The target is a XisI protein from Spirosoma, or possibly one domain of it. The site is formed by several strands and adjoining loops, flanked by helices, and the binder is a nanobody.

Target sequence: MDTVSHYRQLIRHQLTEYASYSVGQPVRDDVVFDSDRDRYMLVSMGWDGLKHIVQPIIRIDIIDEKVWVQEDNTDRSVTDALVAAGIPKQAIVLGFHPEHLRQHTGYAVS

Starting nanobody: QVQLVESGGALVQPGGSLRLSCAASGFIVSEFAIRWYRQAPGKEREWVAGMRPRGRSTSYEDSVKGRFTISRDDARNTVYLQMNSLKPEDTAVYYCNVKDYRDYWGQGTQVTVSS

Backbone model:
Amino acid sequence: MDTVSHYRQLIRHQLTEYASYSVGQPVRDDVVFDSDRDRYMLVSMGWDGLKHIVQPIIRIDIIDEKVWVQEDNTDRSVTDALVAAGIPKQAIVLGFHPEHLRQHTGYAVS
Amino acid sequence: QVQLVESGGALVQPGGSLRLSCAASGFIVSEFAIRWYRQAPGKEREWVAGMRPRGRSTSYEDSVKGRFTISRDDARNTVYLQMNSLKPEDTAVYYCNVKDYRDYWGQGTQVTVSS
């Protein structure tokens, strides 16, 4: 299995794990995977009273063979989970930061 | 401008309680994940507790589960960490964190548990 195919597998696994807590809830966490474009999301969807919730919780892209964490609205960081699963920090970009803030994080800048 | 200001740290005896506050400005606290971390001298910063947007779930590091509670006051745009049954190993600087911008961190608040 090549490196990028391995990343896809780990990303899908992690997002599926984070979604598993919402089964049977009126606001659900749904995964949306586009493997052709390497766009992966966990989205909260549903009704909280009269408020319609449509909120990205996790957005991860693969761009130029790097894992871009574009959104991480989780109680325990999905970025930490990806590192623990074996994705090197040098292969991860914290896309929720503007570029000038990425240089001191220990992750890739781009 | 996003700002996070931690407060409430103190010297307390073992078995005591403290409530830490994380006052936020520049964003609506209920719309983002908020996390508490701590760092003891000579150790790496460790995750302690977190809350998803709108309080949909909370989670805790194993050593604090049952003793610490994360909560939120939306009217004050403030997140709390209630710490009960404090132990000497809870001694650390405590930080709140919002992921949305710049991985923003407050300056921290010192908690010391000592007899």

Residues are numbered sequentially along each chain, without an antibody numbering scheme. The structures and binding effects described here may be plausible, but all are computed and none is measured.

At the center of the site is the target loop from Asn73 to Ser77, touched by the binder's Ala33, Arg35, Trp47 and Arg52. Target Val27 and Asp29 meet the binder's CDR2 loop, while target Glu71, His97 and Leu101 meet CDR3. Every replacement is made in the binder and compared with the baseline, the best design so far.

As long as A33H is included, the binder is predicted to fall far short of the baseline. Ala33, in CDR1, fits against target Asn73 and Thr74 and hydrogen-bonds to Asn73 through its backbone. With histidine, no reliable complex emerges, which suggests too little room for a ring.

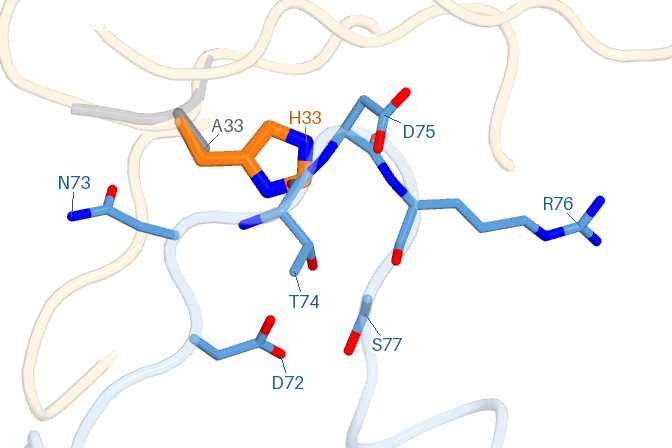
A33H overlaid on the baseline pose near target Asn73 and Thr74, with the old side chain gray, the new one orange and target residues blue. In every panel, a dashed line is a polar contact in that particular model; only those that persist from model to model count as bonds in the text.

For F32L, R52E, R102Q and D103H together, the predicted outcome is a large loss of affinity. The binder finds no convincing placement. Its Arg52 pairs with target Asp29 in the baseline, so glutamate there could turn attraction into repulsion, although the other replacements may contribute.

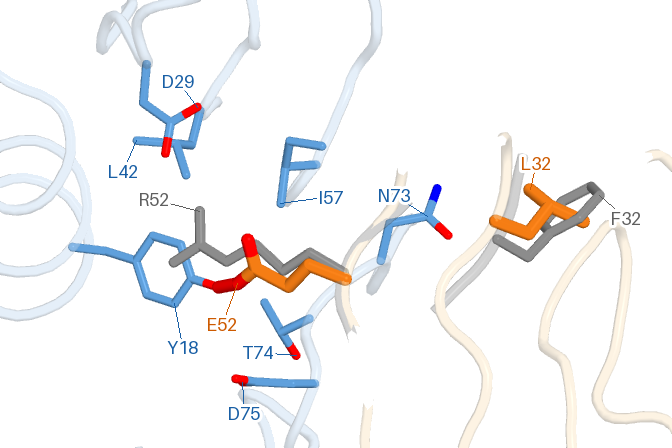
R52E and F32L with target Asp29, Asn73 and Asp75.

If the binder undergoes E31Y, F32S, A33H and T58A, its complex is expected to form far less readily. Binder positions 31, 32 and 58 only graze the target in the baseline. The pose is again uncertain, and A33H, already damaging alone, could account for that.

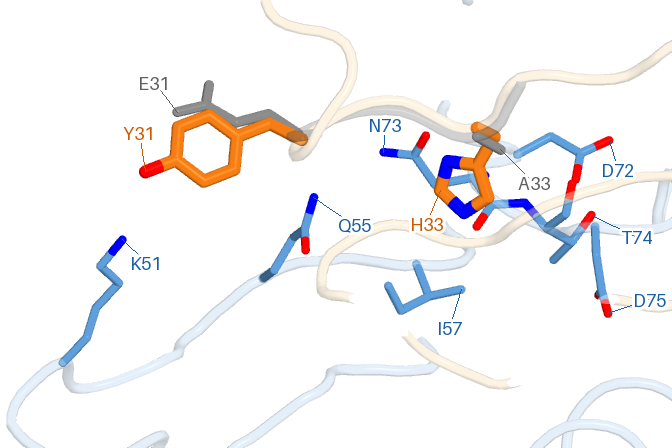
A33H and E31Y overlaid on the baseline pose near target Gln55 and Asn73.

With R54N, S57R and K99H, the binder is predicted to outbind the baseline. Lys99's salt bridge to target Glu71 gives way to a histidine that hydrogen-bonds to the Asp72 backbone and lies against Asn73 and Phe96. Binder position 54 loses its hydrogen bond to target Gln55, and position 57 trades one to Asp75 for packing against Tyr21 and Asp75. Broader packing may outweigh the lost polar contacts, but the credit cannot be divided. All three are carried into the new baseline.

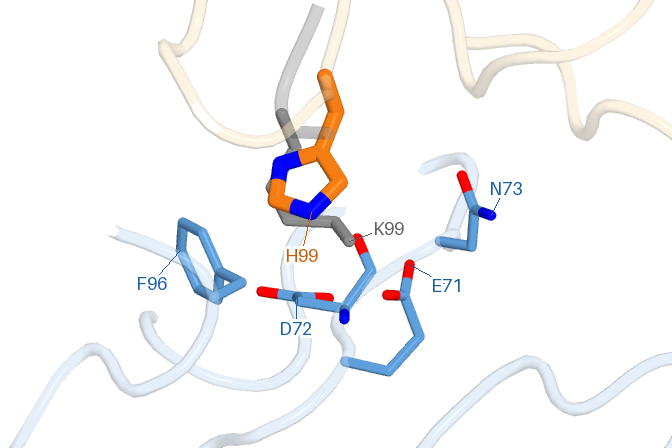
K99H with target Glu71, Asp72, Asn73 and Phe96.

For N54S, the prediction is essentially no change in affinity. Asn54 only brushes target Ile53 and Gln55, and serine makes no lasting contact, so little seems to be at stake. The baseline keeps asparagine.

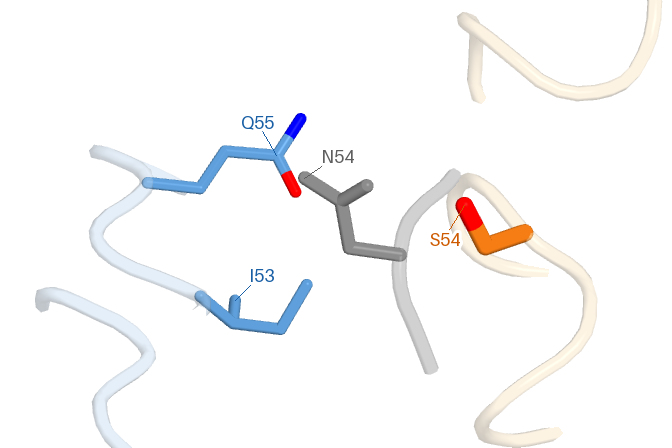
N54S with target Ile53 and Gln55.

If the binder undergoes R56Y, its complex is expected to form more readily. Arg56 has no stable partner in the baseline, whereas tyrosine rests on target Val27 and Ser44 and hydrogen-bonds to Ser44. A ring tipped with a hydroxyl appears to suit this mixed nonpolar and polar patch. Binder Arg52 also gains a salt bridge to target Asp75, and Arg57 a hydrogen bond to the Val27 backbone. Tyr56 joins the baseline.

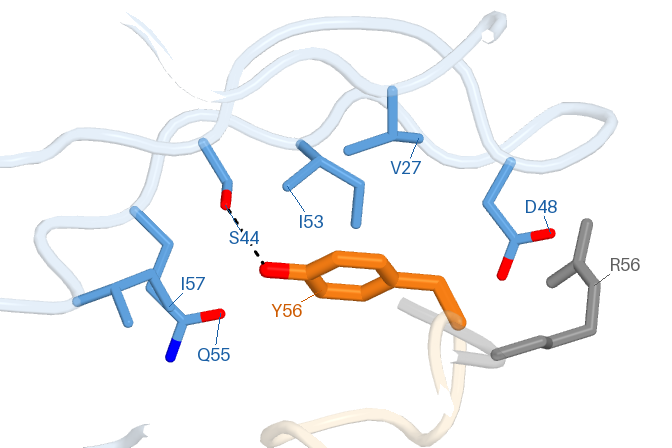
R56Y with target Val27, Ser44 and Asp48.

Carrying R35S, the binder is predicted to underperform the baseline badly. Arg35 forms a salt bridge with target Asp72 and hydrogen bonds to the Asp72 backbone and Thr74, while lying along Asp75 and Ser77. Serine scarcely reaches Asp75. New contacts elsewhere apparently cannot make up for a long, positive side chain with several hydrogen-bond donors.

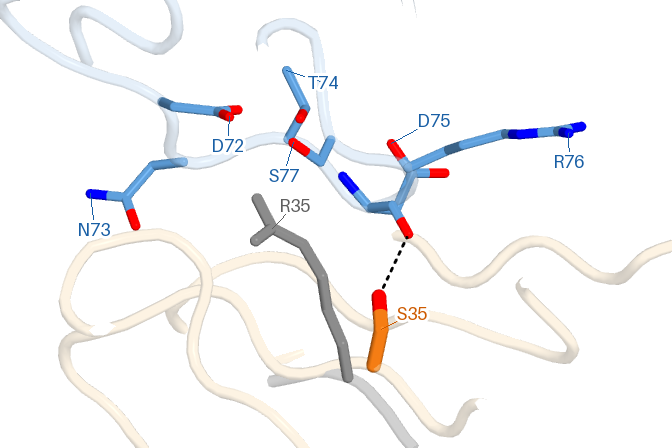
R35S with target Asp72, Thr74, Asp75 and Ser77.

For R57Y, D100M and D103N, the computed outcome is a large loss of affinity. In this baseline, Arg57 pairs with target Asp29 and bonds to the Val27 backbone, whereas tyrosine merely leans on Tyr21. Binder Met100 and Asn103 make only glancing contact, and CDR2 loses hydrogen bonds to target Ser44 and Lys51. Removing a positive charge beside Asp29 is one plausible cause.

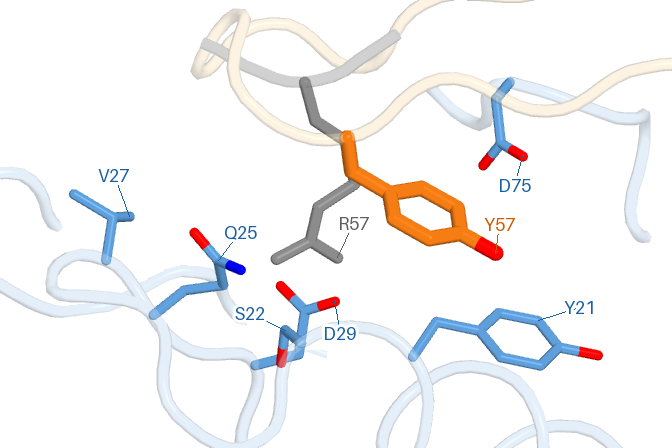
R57Y with target Tyr21, Val27 and Asp29.

If the binder undergoes F32L, P53K and D100R, its complex is predicted to form much less readily. Binder position 32 stays marginal. Pro53 sits against target Gln55 and Asn73, while lysine meets Ile57 and Asn73, and Arg100 gives up the aspartate's contact with target Phe96. Losing proline's rigidity may unsettle CDR2, since the bond from binder Tyr56 to target Ser44 also disappears, but no replacement is isolated.

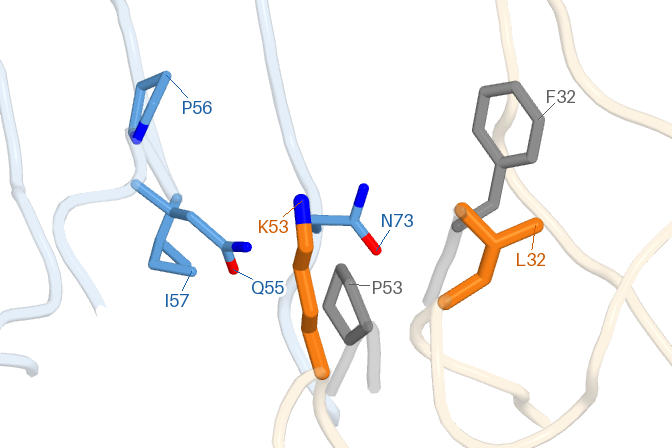
P53K and F32L with target Gln55, Ile57 and Asn73.

As long as D100Y is included, the binder is expected to bind more weakly than the baseline. Asp100 lies near the like charge of target Asp72, so removing it might seem helpful. Yet it also touches target Phe96, whereas tyrosine finds no steady partner, and CDR2 loses contacts with target Ser44 and Lys51. Aspartate may help set the binding geometry, though the contacts do not show how.

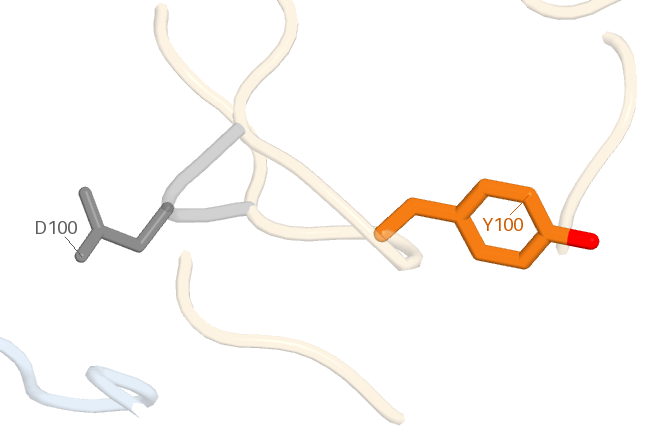
D100Y, with the earlier binder overlaid on the new pose and no target residue near enough to draw.

For F32R, R52K and Y101N, the predicted outcome is a loss of affinity. Binder Lys52 keeps the salt bridge to target Asp29 but lacks arginine's links to Asp75 and Ser44. Asn101 gives up tyrosine's packing on target His97, and Arg32 remains peripheral. Charge alone may be insufficient at binder position 52, where arginine's branched tip serves several partners, although the CDR3 change could matter too.

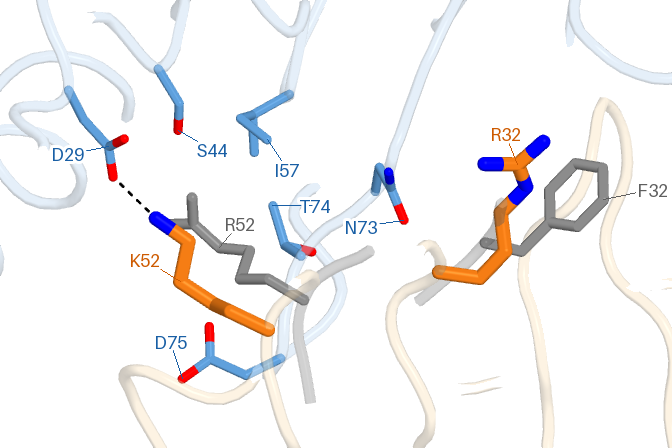
R52K and F32R with target Asp29, Ser44, Asn73 and Asp75.

If the binder undergoes E31Q, G50R, Y101W and D103L, its complex is expected to form far less readily. No dependable pose is available to explain why. Binder Gly50 lies just off target Asp75, where arginine might crowd the loop, while tryptophan enlarges the ring that meets target His97.

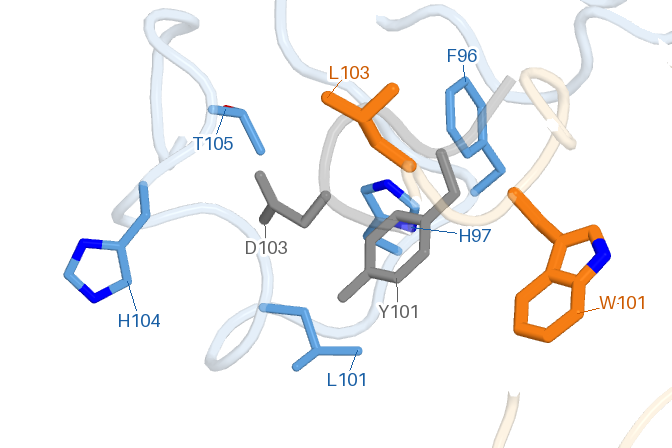
D103L and Y101W overlaid on the baseline pose near target His97, Leu101 and Thr105.

With M51K, Y56W, S59R and R102F, the binder is predicted to underperform the baseline. Trp56 still covers target Val27 but lacks the bond to Ser44. Phe102 forfeits arginine's salt bridge to target Asp80 and hydrogen bond to Ser77. Binder Lys51 adds little, and Arg59 gains a salt bridge to target Asp75 as Arg52 loses its own. The lost polar contacts probably outweigh the gains.

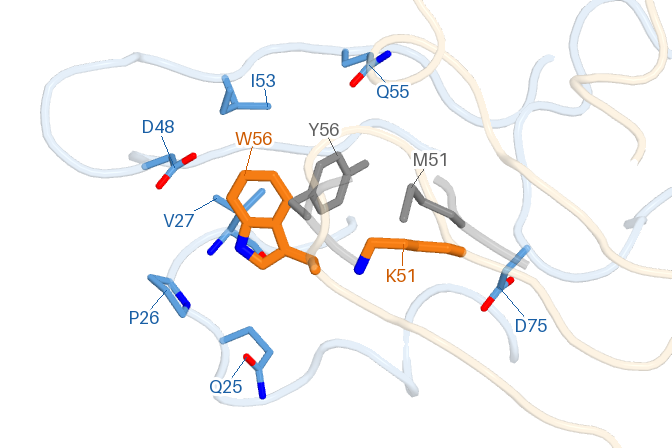
Y56W and M51K with target Val27, Asp48 and Asp75.

For R35E, the prediction is a large loss of affinity. No credible complex remains. Glutamate removes the hydrogen-bond donors of binder Arg35 and would bring negative charge toward target Asp72 and Asp75. Together with the serine design, this argues that the loop needs what arginine supplies.

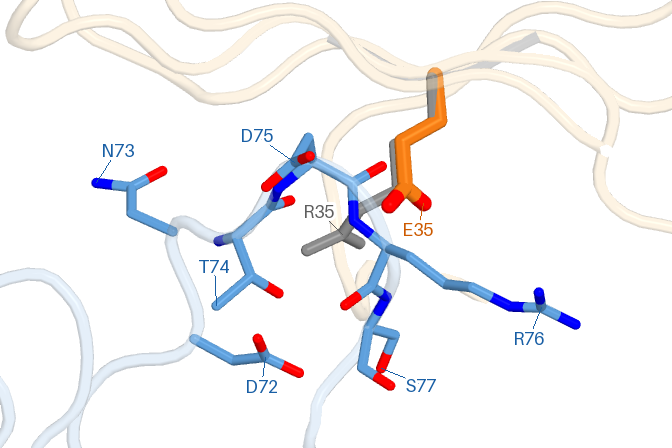
R35E overlaid on the baseline pose near target Asp72, Thr74 and Asp75.

If the binder undergoes G50L, R52T and Y101W, its complex is predicted to form far less readily. Its placement is unresolved. Threonine cannot reproduce the salt bridges from Arg52 to target Asp29 and Asp75, and leucine adds bulk beside Asp75. Either could be responsible, as could the tryptophan.

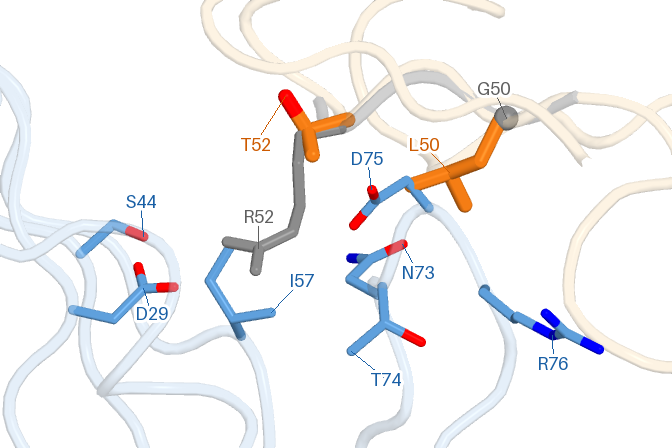
R52T and G50L overlaid on the baseline pose near target Asp29, Thr74 and Asp75.

Carrying A33Q, G50H, H99M and D100R, the binder is expected to fall well below the baseline. The model settles on no trustworthy pose. Two small binder residues facing the central loop grow at once, and both residues touching target Phe96 change, so crowding and lost packing are both possible.

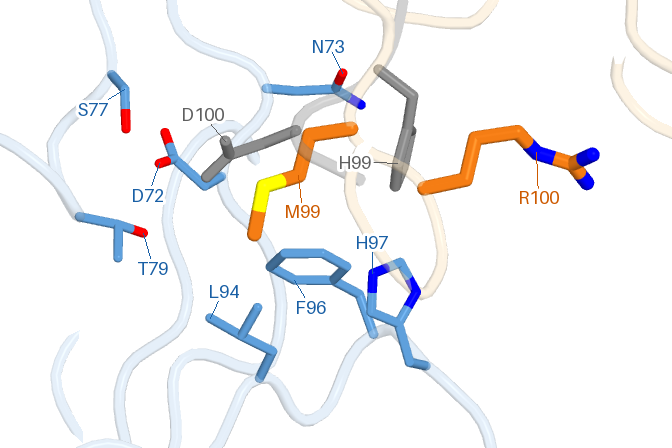
D100R and H99M overlaid on the baseline pose near target Asp72 and Phe96.

For G50Y, the computed outcome is a large loss of affinity. Tyrosine makes more contact than glycine, bonding to the target's Asn73 backbone and lying against Thr74 and Asp75. However, binder Arg35 loses its salt bridge to target Asp72 and a hydrogen bond to Thr74. Glycine probably leaves the room that this arginine and the target loop need, consistent with every larger residue tried here.

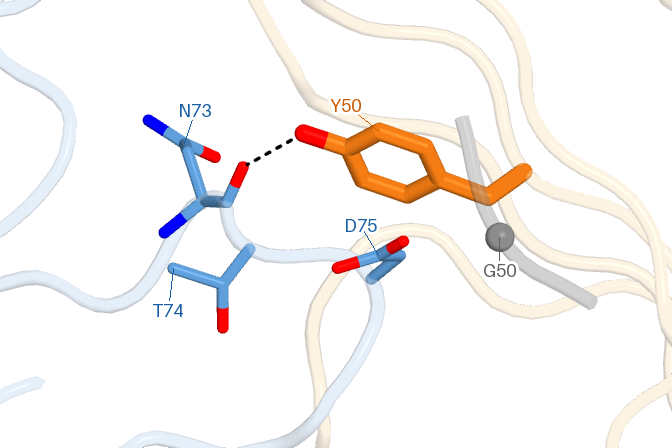
G50Y with target Asn73, Thr74 and Asp75.

If the binder undergoes V29S, E31D, R102Y and D103I, its complex is predicted to form more readily. Ile103 nestles against target His97, Leu101 and Thr105, a patch that aspartate hardly engages. Tyr102 trades arginine's salt bridge to target Asp80 for a hydrogen bond and adds packing on Phe96. Binder Asp31 gains a backbone hydrogen bond to target Asn73, while Ser29 has no steady contact. Better nonpolar coverage by CDR3 is a likely, though unisolated, cause. All four enter the baseline.

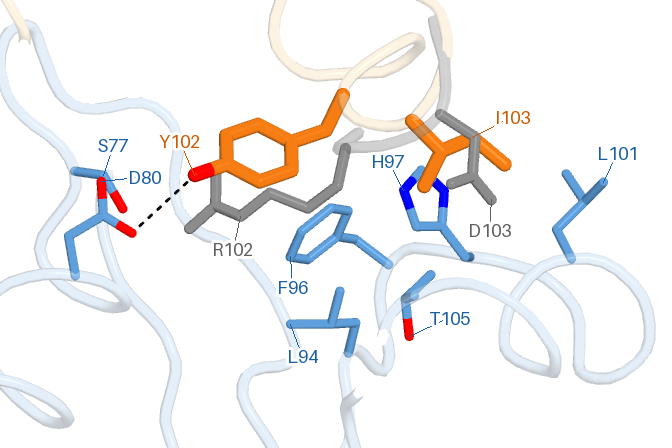
R102Y and D103I with target Asp80, Phe96, His97, Leu101 and Thr105.

With D31Y, N54Y and T58M, the binder is expected to track the baseline closely. Tyr31 adds contact with target Gln55, while Tyr54 exchanges a hydrogen bond to Gln55 for packing on Lys51 and Ile53. Binder Met58 has no steady partner. Gains and losses may cancel, and the baseline stands.

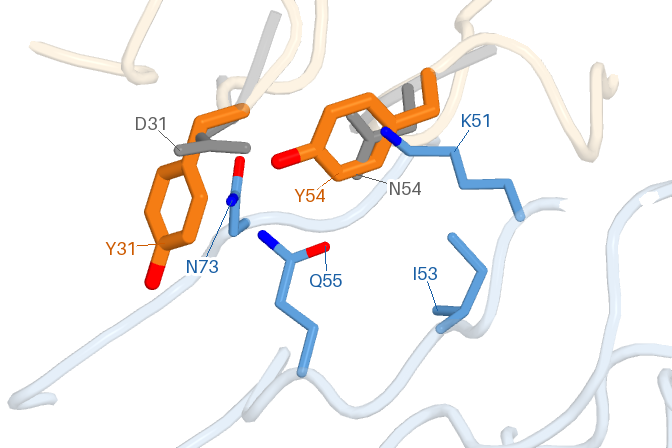
N54Y and D31Y with target Lys51, Ile53, Gln55 and Asn73.

The best design overall combines V29S, E31D, R54N, R56Y, S57R, K99H, R102Y and D103I. It is predicted to bind far better than the start, with a confidently modelled interface.

Final nanobody: QVQLVESGGALVQPGGSLRLSCAASGFISSDFAIRWYRQAPGKEREWVAGMRPNGYRTSYEDSVKGRFTISRDDARNTVYLQMNSLKPEDTAVYYCNVHDYYIYWGQGTQVTVSS

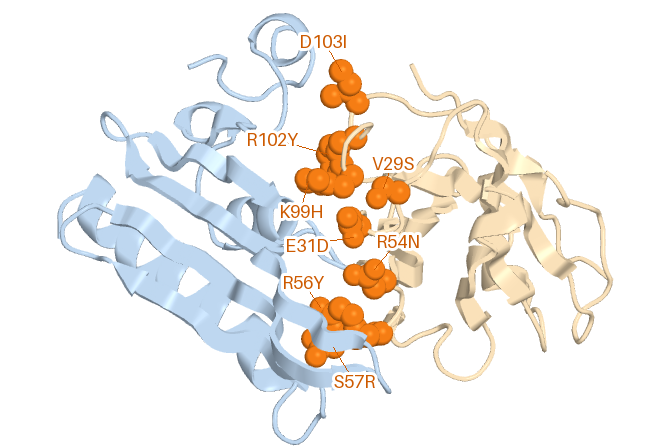
The final complex, with the target pale blue, the binder pale orange and side chains that differ from the start as orange spheres.

Against this target, the predictions favor arginines facing the acidic center: binder Arg35 for Asp72 and Thr74, Arg52 for Asp29 and Asp75, and Arg57 for Asp29 and the Val27 backbone. Small residues at binder positions 33 and 50 appear to leave room for the central loop, while Trp47 and Ser59 bond to target Asp75. Toward the edges, the favored side chains combine packing with hydrogen bonding: binder Tyr56 for Val27 and Ser44, His99 for Glu71 and Phe96, and Tyr102 for Asp80 and Phe96. A nonpolar Ile103 covers target His97, Leu101 and Thr105. Binder position 54 is tolerant. The predictions disfavor bulk at 33 or 50, acidic or short side chains in place of the central arginines, and replacing Asp100 merely because its charge looks misplaced.